Mutations in a nanobody modelled against an Aeromonas CBS domain protein

The target was a CBS domain containing protein from Aeromonas: MLTVRHHMLHQFPLLEVDTPLSLALDALRQSGLGGLPVVNGGRQLIGFLSERDCLPTLLSASYHRDVRTRVGDLMSQEPLAVEGKESLLALAERMTASAPRLYPVVEGGIVIGVIGRRQVMDALHHLLKACQPTRD

The starting nanobody, numbered sequentially rather than by an antibody scheme, was: EVQLVESGGGLVKPGGSLRLSCAASGFTLSNRHMAWFRQAPGKEREFVSKIVGSGTIYYADSVKGRFTISRDNAKNSLYLQMNSLRAEDTAVYYCARLINSGRPEGSIWGQGTLVTVSS

Predicted starting complex, target first:
């Protein structure tokens, strides 16, 4: 099965709009992911917080004076998501140098996973190994 | 079609007040990162005030205490009440819908409304 659902990560932290930025940074660091989905109480995708989104705030003197910053203050409100049923090859073709490196995976707006370049590359590598011709 | 239309700019004497309005169409502005920016002649566009999706309000230091941002969800409009105006507040004021509250990339901008503070 070469769909996003079959190759996505199933275990990852979820953020909420009221999550303090400091805890979100810990979650990003510990997960090793470059971004995390932001959800409401029903696990519906409402935003995405990337390390890139956090960086200007962390460099700002005002953040170091006011640690009240929350995920909802910085998150993207138009997250780019993929459907679990989508073709993995179609996603791979969209992963250009300027495209997001990690996507929330949704079904019916509900976050069911995350998928990034690593997962796509791993799946394609296994396909290549499975298709290697047999030598005489 | 997503649009933002500013109004309420004009000529005012120092110490005076103006209220800017921004009518949003094509989307509901509630829970959105919404902002006011301004650009004086020969200068870069600078941040004035924002309401982020959580409802938290921020002001640039230069306007804090004098300007008040607000929104009316029933009218789908954003406002900037500007009091104690100074000559250095002279600029074109822009309403924006920010995708990310900390970065202007991908934002939707209005056409701007001119505020001139002069004796």
């Amino acid at each position: 099965m070469l769909t996003v659902r079959h190759h996505m990560l199933h275990q990852f932290p979820l953020l909420e709009v009221d999550t303090p930025l400091s805890l979100a940074l810990d979650a990003l660091r510990q997960s090793g992911l470059g971004g995390l989905p932001v959800v409401n109480g029903g696990r519906q995708l409402i935003g995405f917080l990337s390390e890139r989104d956090c960086l200007p705030t962390l460099l700002s003197a005002s953040y170091h004076r006011d640690v009240r910053t929350r995920v909802g203050d910085l998150m993207s409100q138009e997250p780019l998501a993929v459907e679990g049923k989508e073709s993995l090859l179609a996603l791979a073709e969209r992963m250009t140098a300027s495209a997001p490196r990690l996507y929330p995976v949704v079904e019916g707006g509900i976050v069911i996973g995350v998928i990034g370049r690593r997962q796509v590359m791993d799946a394609l590598h296994h396909l290549l190994k499975a298709c290697q011709p047999t030598r005489d | 079609e997503v649009q933002l239309v500013e109004s309420g700019g004009g000529l005012v004497k120092p110490g005076g007040s103006l209220r800017l309005s921004c009518a949003a169409s094509g989307f509901t502005l509630s829970n959105r990162h919404m902002a006011w920016f301004r650009q004086a002649p020969g200068k870069e566009r600078e941040f004035v005030s924002k309401i982020v999706g959580s409802g938290t309000i921020y002001y640039a230091d230069s306007v804090k205490g004098r300007f008040t941002i607000s929104r009316d969800n029933a009218k789908n409009s954003l406002y900037l009440q500007m009091n104690s105006l100074r000559a250095e507040d002279t600029a074109v004021y822009y309403c924006a819908r920010l995708i990310n509250s900390g970065r202007p990339e991908g934002s939707i901008w209005g056409q701007g409304t001119l505020v001139t503070v002069s004796s």

Every structure and outcome described here was computed, and none was measured.

The first mutant, Ser101Pro in the binder's CDR3, was predicted to be helpful. The starting design could not be placed reliably on the target, whereas this one settled with its proline against target Leu74. Proline offers a nonpolar ring and restricts the backbone, and either property may have contributed. The mutant became the reference, the design on which further mutations were made and judged.

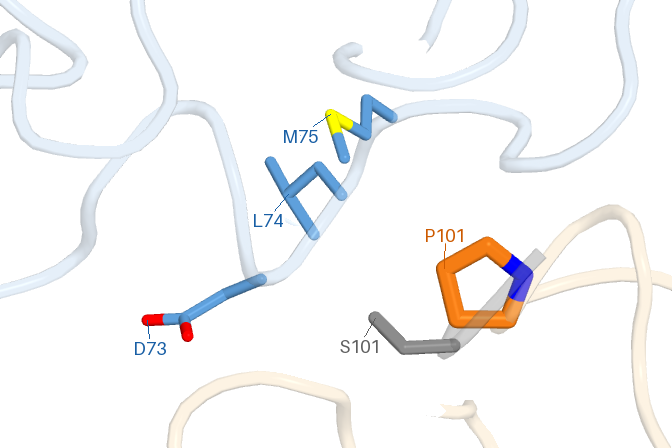
Ser101Pro is shown with the old side chain in gray, the new one in orange, and target Asp73, Leu74 and Met75 in blue. Only one of the repeated predictions is pictured each time, with dashes for its possible hydrogen bonds; the description keeps to bonds found in a majority of the models.

With Arg32Tyr, in CDR1, predicted affinity fell sharply. The arginine had only grazed target Gln77, yet tyrosine left the binder without a convincing placement. So faint a contact did not explain so large a loss.

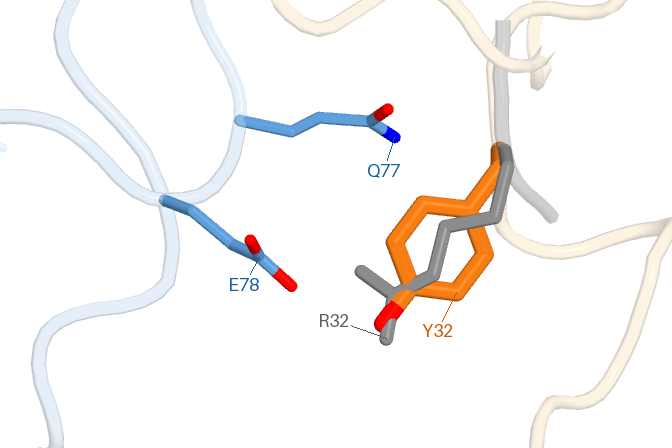
Arg32Tyr is shown beside target Gln77 and Glu78.

Asn100Pro, in CDR3, was predicted to be very harmful. The asparagine had lightly touched target Asp53 and Ser76, and with proline the binding arrangement became uncertain. Proline lacks a backbone NH and a polar side chain, and it may also have distorted the loop.

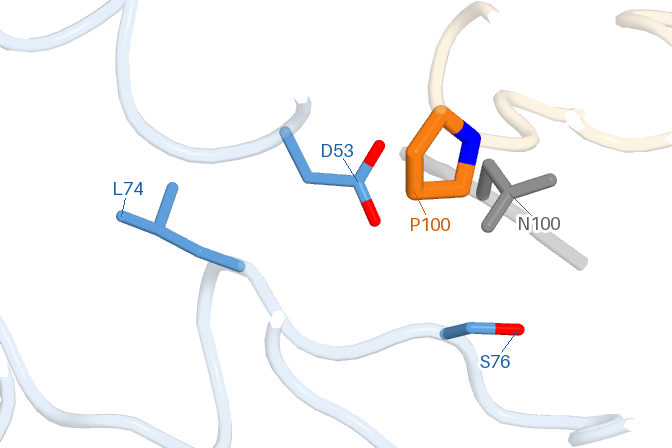
Asn100Pro appears with target Asp53, Leu74 and Ser76.

The modelled interface deteriorated with Arg103Ile, also in CDR3. The arginine had formed a salt bridge with target Asp53 and rested against target Arg52, despite their shared positive charge. Isoleucine gave no dependable complex, perhaps because it had no polar group to offer this charged patch.

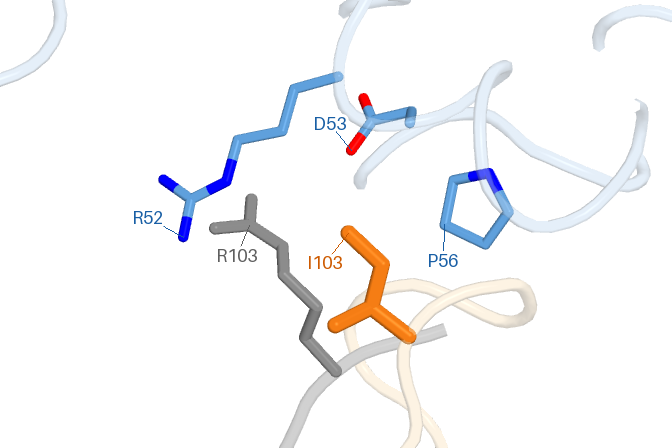
Arg103Ile is drawn with target Arg52, Asp53 and Pro56.

Arg32Ser lowered predicted affinity. The light touch on target Gln77 again gave way to an uncertain placement. Since neither a small residue nor an aromatic one could stand in, the arginine's charge or reach may have mattered.

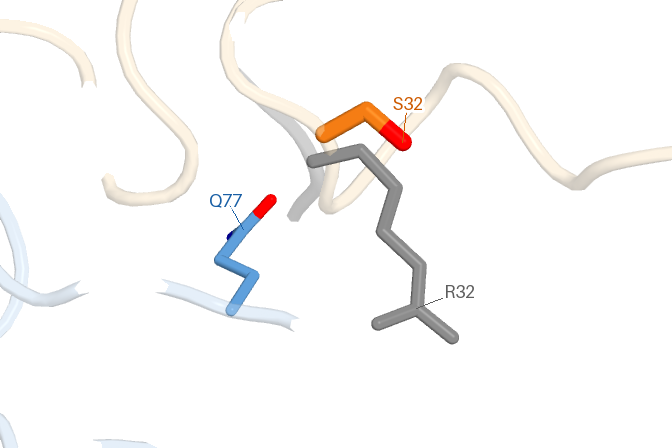
Arg32Ser is shown near target Gln77.

Asn31Thr, in CDR1, was predicted to be harmless, but brought no clear gain and was not kept. Both residues hydrogen-bonded to target Gln77 through their own backbone, which probably made the side chain less important.

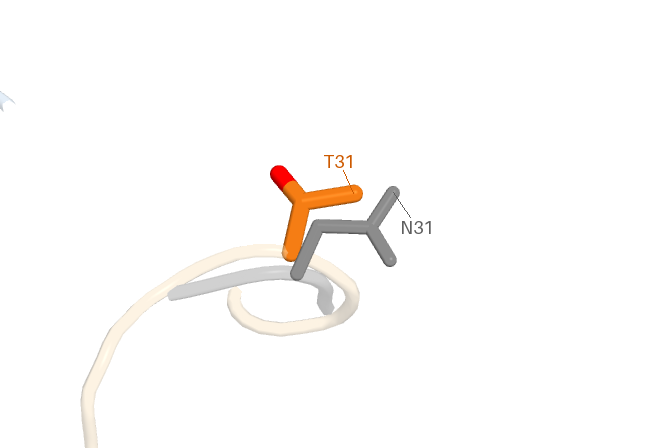
Asn31Thr is shown with no target residue near enough to draw.

His33Asn, in the same loop, made the modelled interface deteriorate badly. Histidine had lain against target Gln77, bonded to it through the binder backbone, and hydrogen-bonded to the backbone of target Met75. Asparagine yielded no reliable placement, suggesting that a shorter polar group could not replace the ring.

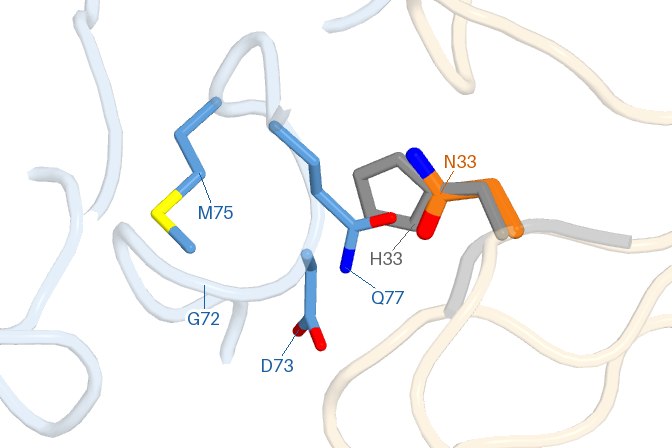
His33Asn appears among target Gly72, Asp73, Met75 and Gln77.

With Gly53Phe, in CDR2, predicted affinity rose sharply. Glycine had scarcely reached target Gln77, while phenylalanine nestled against target Val17, Gly72 and Met75. The backbone of binder Ser54 also gained a hydrogen bond to target Asp73. The ring probably covered a nonpolar patch that glycine had left open. This mutant, which retained Pro101, became the reference.

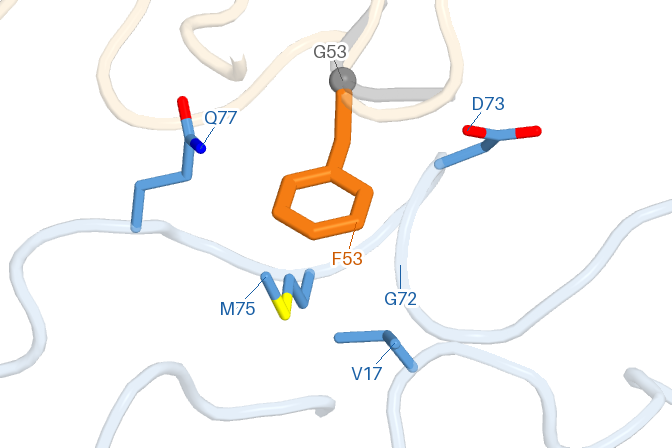
Gly53Phe is shown with target Val17, Gly72, Asp73, Met75 and Gln77.

Leu98Ile, in CDR3, was predicted to be strongly harmful. Either residue merely brushed target Gln77, but the mutant lost contacts that the reference now made elsewhere: a salt bridge from binder Arg32 to target Glu78, and a hydrogen bond from binder Asn100 to target Ser76. Isoleucine branches closer to the backbone, which may have shifted the loops.

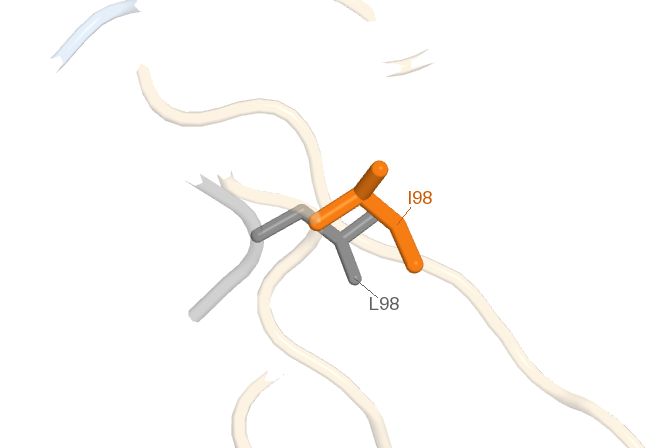
Leu98Ile is shown without target residues, none being close enough to draw.

Predicted affinity fell with Asn100Gly. In this reference the asparagine hydrogen-bonded to target Asp53 and Ser76, whereas glycine only skimmed target Met75 and Ser76. Together with the proline result, this suggested that the amide side chain was useful.

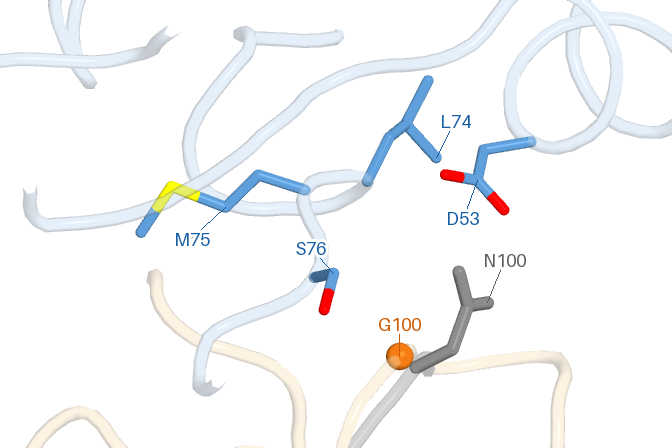
Asn100Gly is drawn beside target Asp53, Leu74, Met75 and Ser76.

Arg103Tyr left predicted affinity about level. The salt bridge to target Asp53 disappeared, but so did the like charge beside target Arg52. Tyrosine lay against target Arg52 and Pro56 and hydrogen-bonded to the former's backbone, while binder Glu105 gained a salt bridge to target Arg52. These gains seemed to offset the loss, as had not happened with isoleucine in the earlier reference. The arginine was retained.

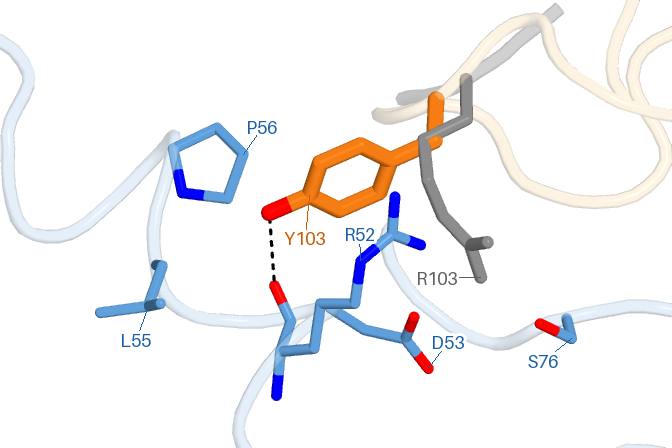
Arg103Tyr appears with target Arg52, Asp53, Leu55, Pro56 and Ser76.

The modelled interface improved with Ile99Asn, in CDR3. The backbone-to-backbone hydrogen bond with target Gln77 remained, and asparagine added hydrogen bonds to the backbone of target Gln77 and Glu78 while resting against the latter. An amide can pair with exposed peptide groups as a hydrocarbon cannot, which likely explained the gain. Asn99 joined Phe53 and Pro101 in the reference.

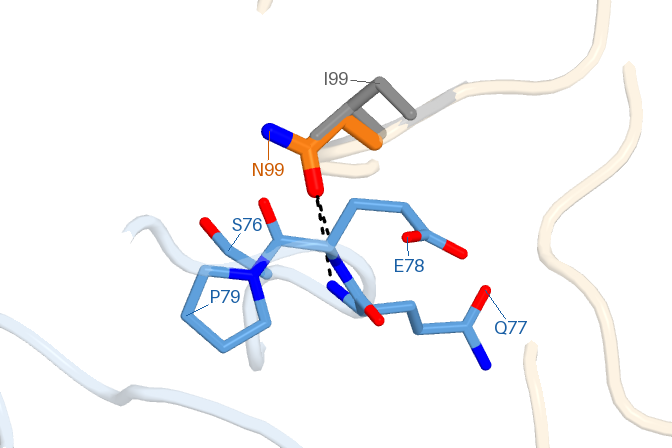
Ile99Asn is shown alongside target Ser76, Gln77, Glu78 and Pro79.

Phe53Leu caused a steep fall in predicted affinity. Leucine still met target Gly72 but no longer target Val17. Target Asp73 lost its packing with binder His33 and its hydrogen bond to the backbone of binder Ser54, and new packing of binder Arg32 against target Glu78 did not compensate. Being nonpolar was apparently not enough at this position.

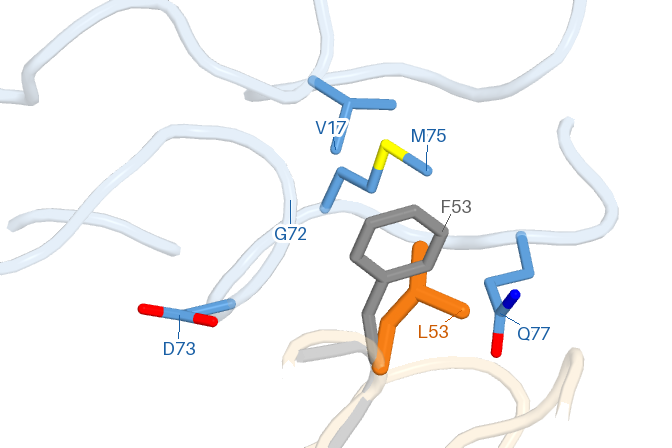
Phe53Leu is drawn with target Val17, Gly72, Asp73, Met75 and Gln77.

His33Ile was predicted to be very harmful. Isoleucine preserved the contacts with target Gln77, but gave up the packing against target Asp73 and the hydrogen bond to the backbone of target Met75. A new hydrogen bond from binder Arg103 to target Ser76 did not rescue it. Given the asparagine result, the site seemed to need both histidine's shape and its polarity.

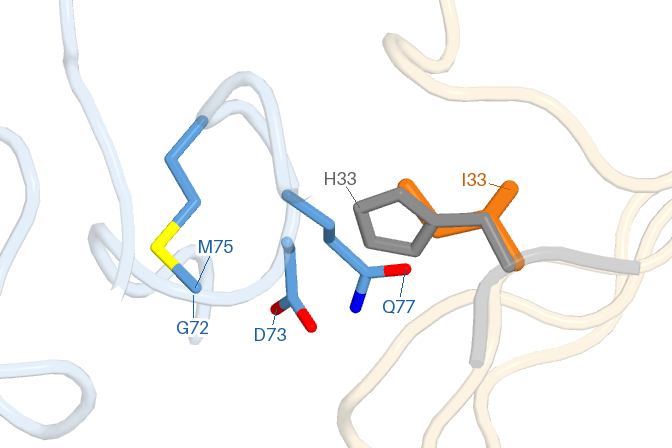
His33Ile appears beside target Gly72, Asp73, Met75 and Gln77.

With Phe53Gly, the modelled interface deteriorated. Packing against target Val17 and Gly72 dwindled to glancing contact with target Gly72 and Gln77, again pointing to the value of the ring. The loss was milder than with leucine, so size alone could not explain this position.

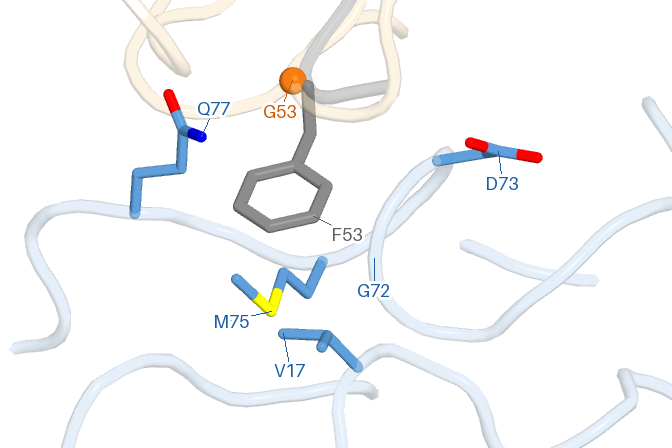
Phe53Gly is shown among target Val17, Gly72, Asp73, Met75 and Gln77.

The best design overall carried Gly53Phe/Ile99Asn/Ser101Pro, and its confidently modelled interface was a large improvement over the start.

Its sequence was: EVQLVESGGGLVKPGGSLRLSCAASGFTLSNRHMAWFRQAPGKEREFVSKIVFSGTIYYADSVKGRFTISRDNAKNSLYLQMNSLRAEDTAVYYCARLNNPGRPEGSIWGQGTLVTVSS

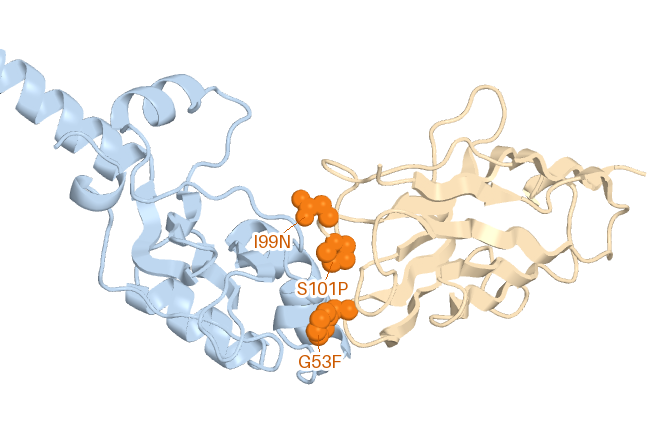
The whole final complex is shown with the target in pale blue, the binder in pale orange, and the side chains that differ from the start as orange spheres.

Taken together, the predictions favored a binder that hydrogen-bonded along the target from Asp73 to Glu78 and covered the nonpolar spots nearby. For packing, they preferred an aromatic ring at binder position 53, against target Val17 and Gly72, and proline at binder position 101, against target Leu74. For hydrogen bonding, they preferred binder His33 facing target Met75 and Gln77, binder Asn99 facing the backbone of target Gln77 and Glu78, and binder Asn100 facing target Asp53 and Ser76. Around these, binder Val52 and Ser54 met target Asp73, and binder Arg32 and Arg97 formed salt bridges with target Glu78.

In the binder, the predictions tolerated threonine at 31 and either arginine or tyrosine at 103. They argued against leucine or glycine at 53, asparagine or isoleucine at 33, proline or glycine at 100, tyrosine or serine at 32, and isoleucine at 103. They also favored keeping binder Leu98, where even a change to isoleucine, with almost no target contact of its own, cost interactions elsewhere.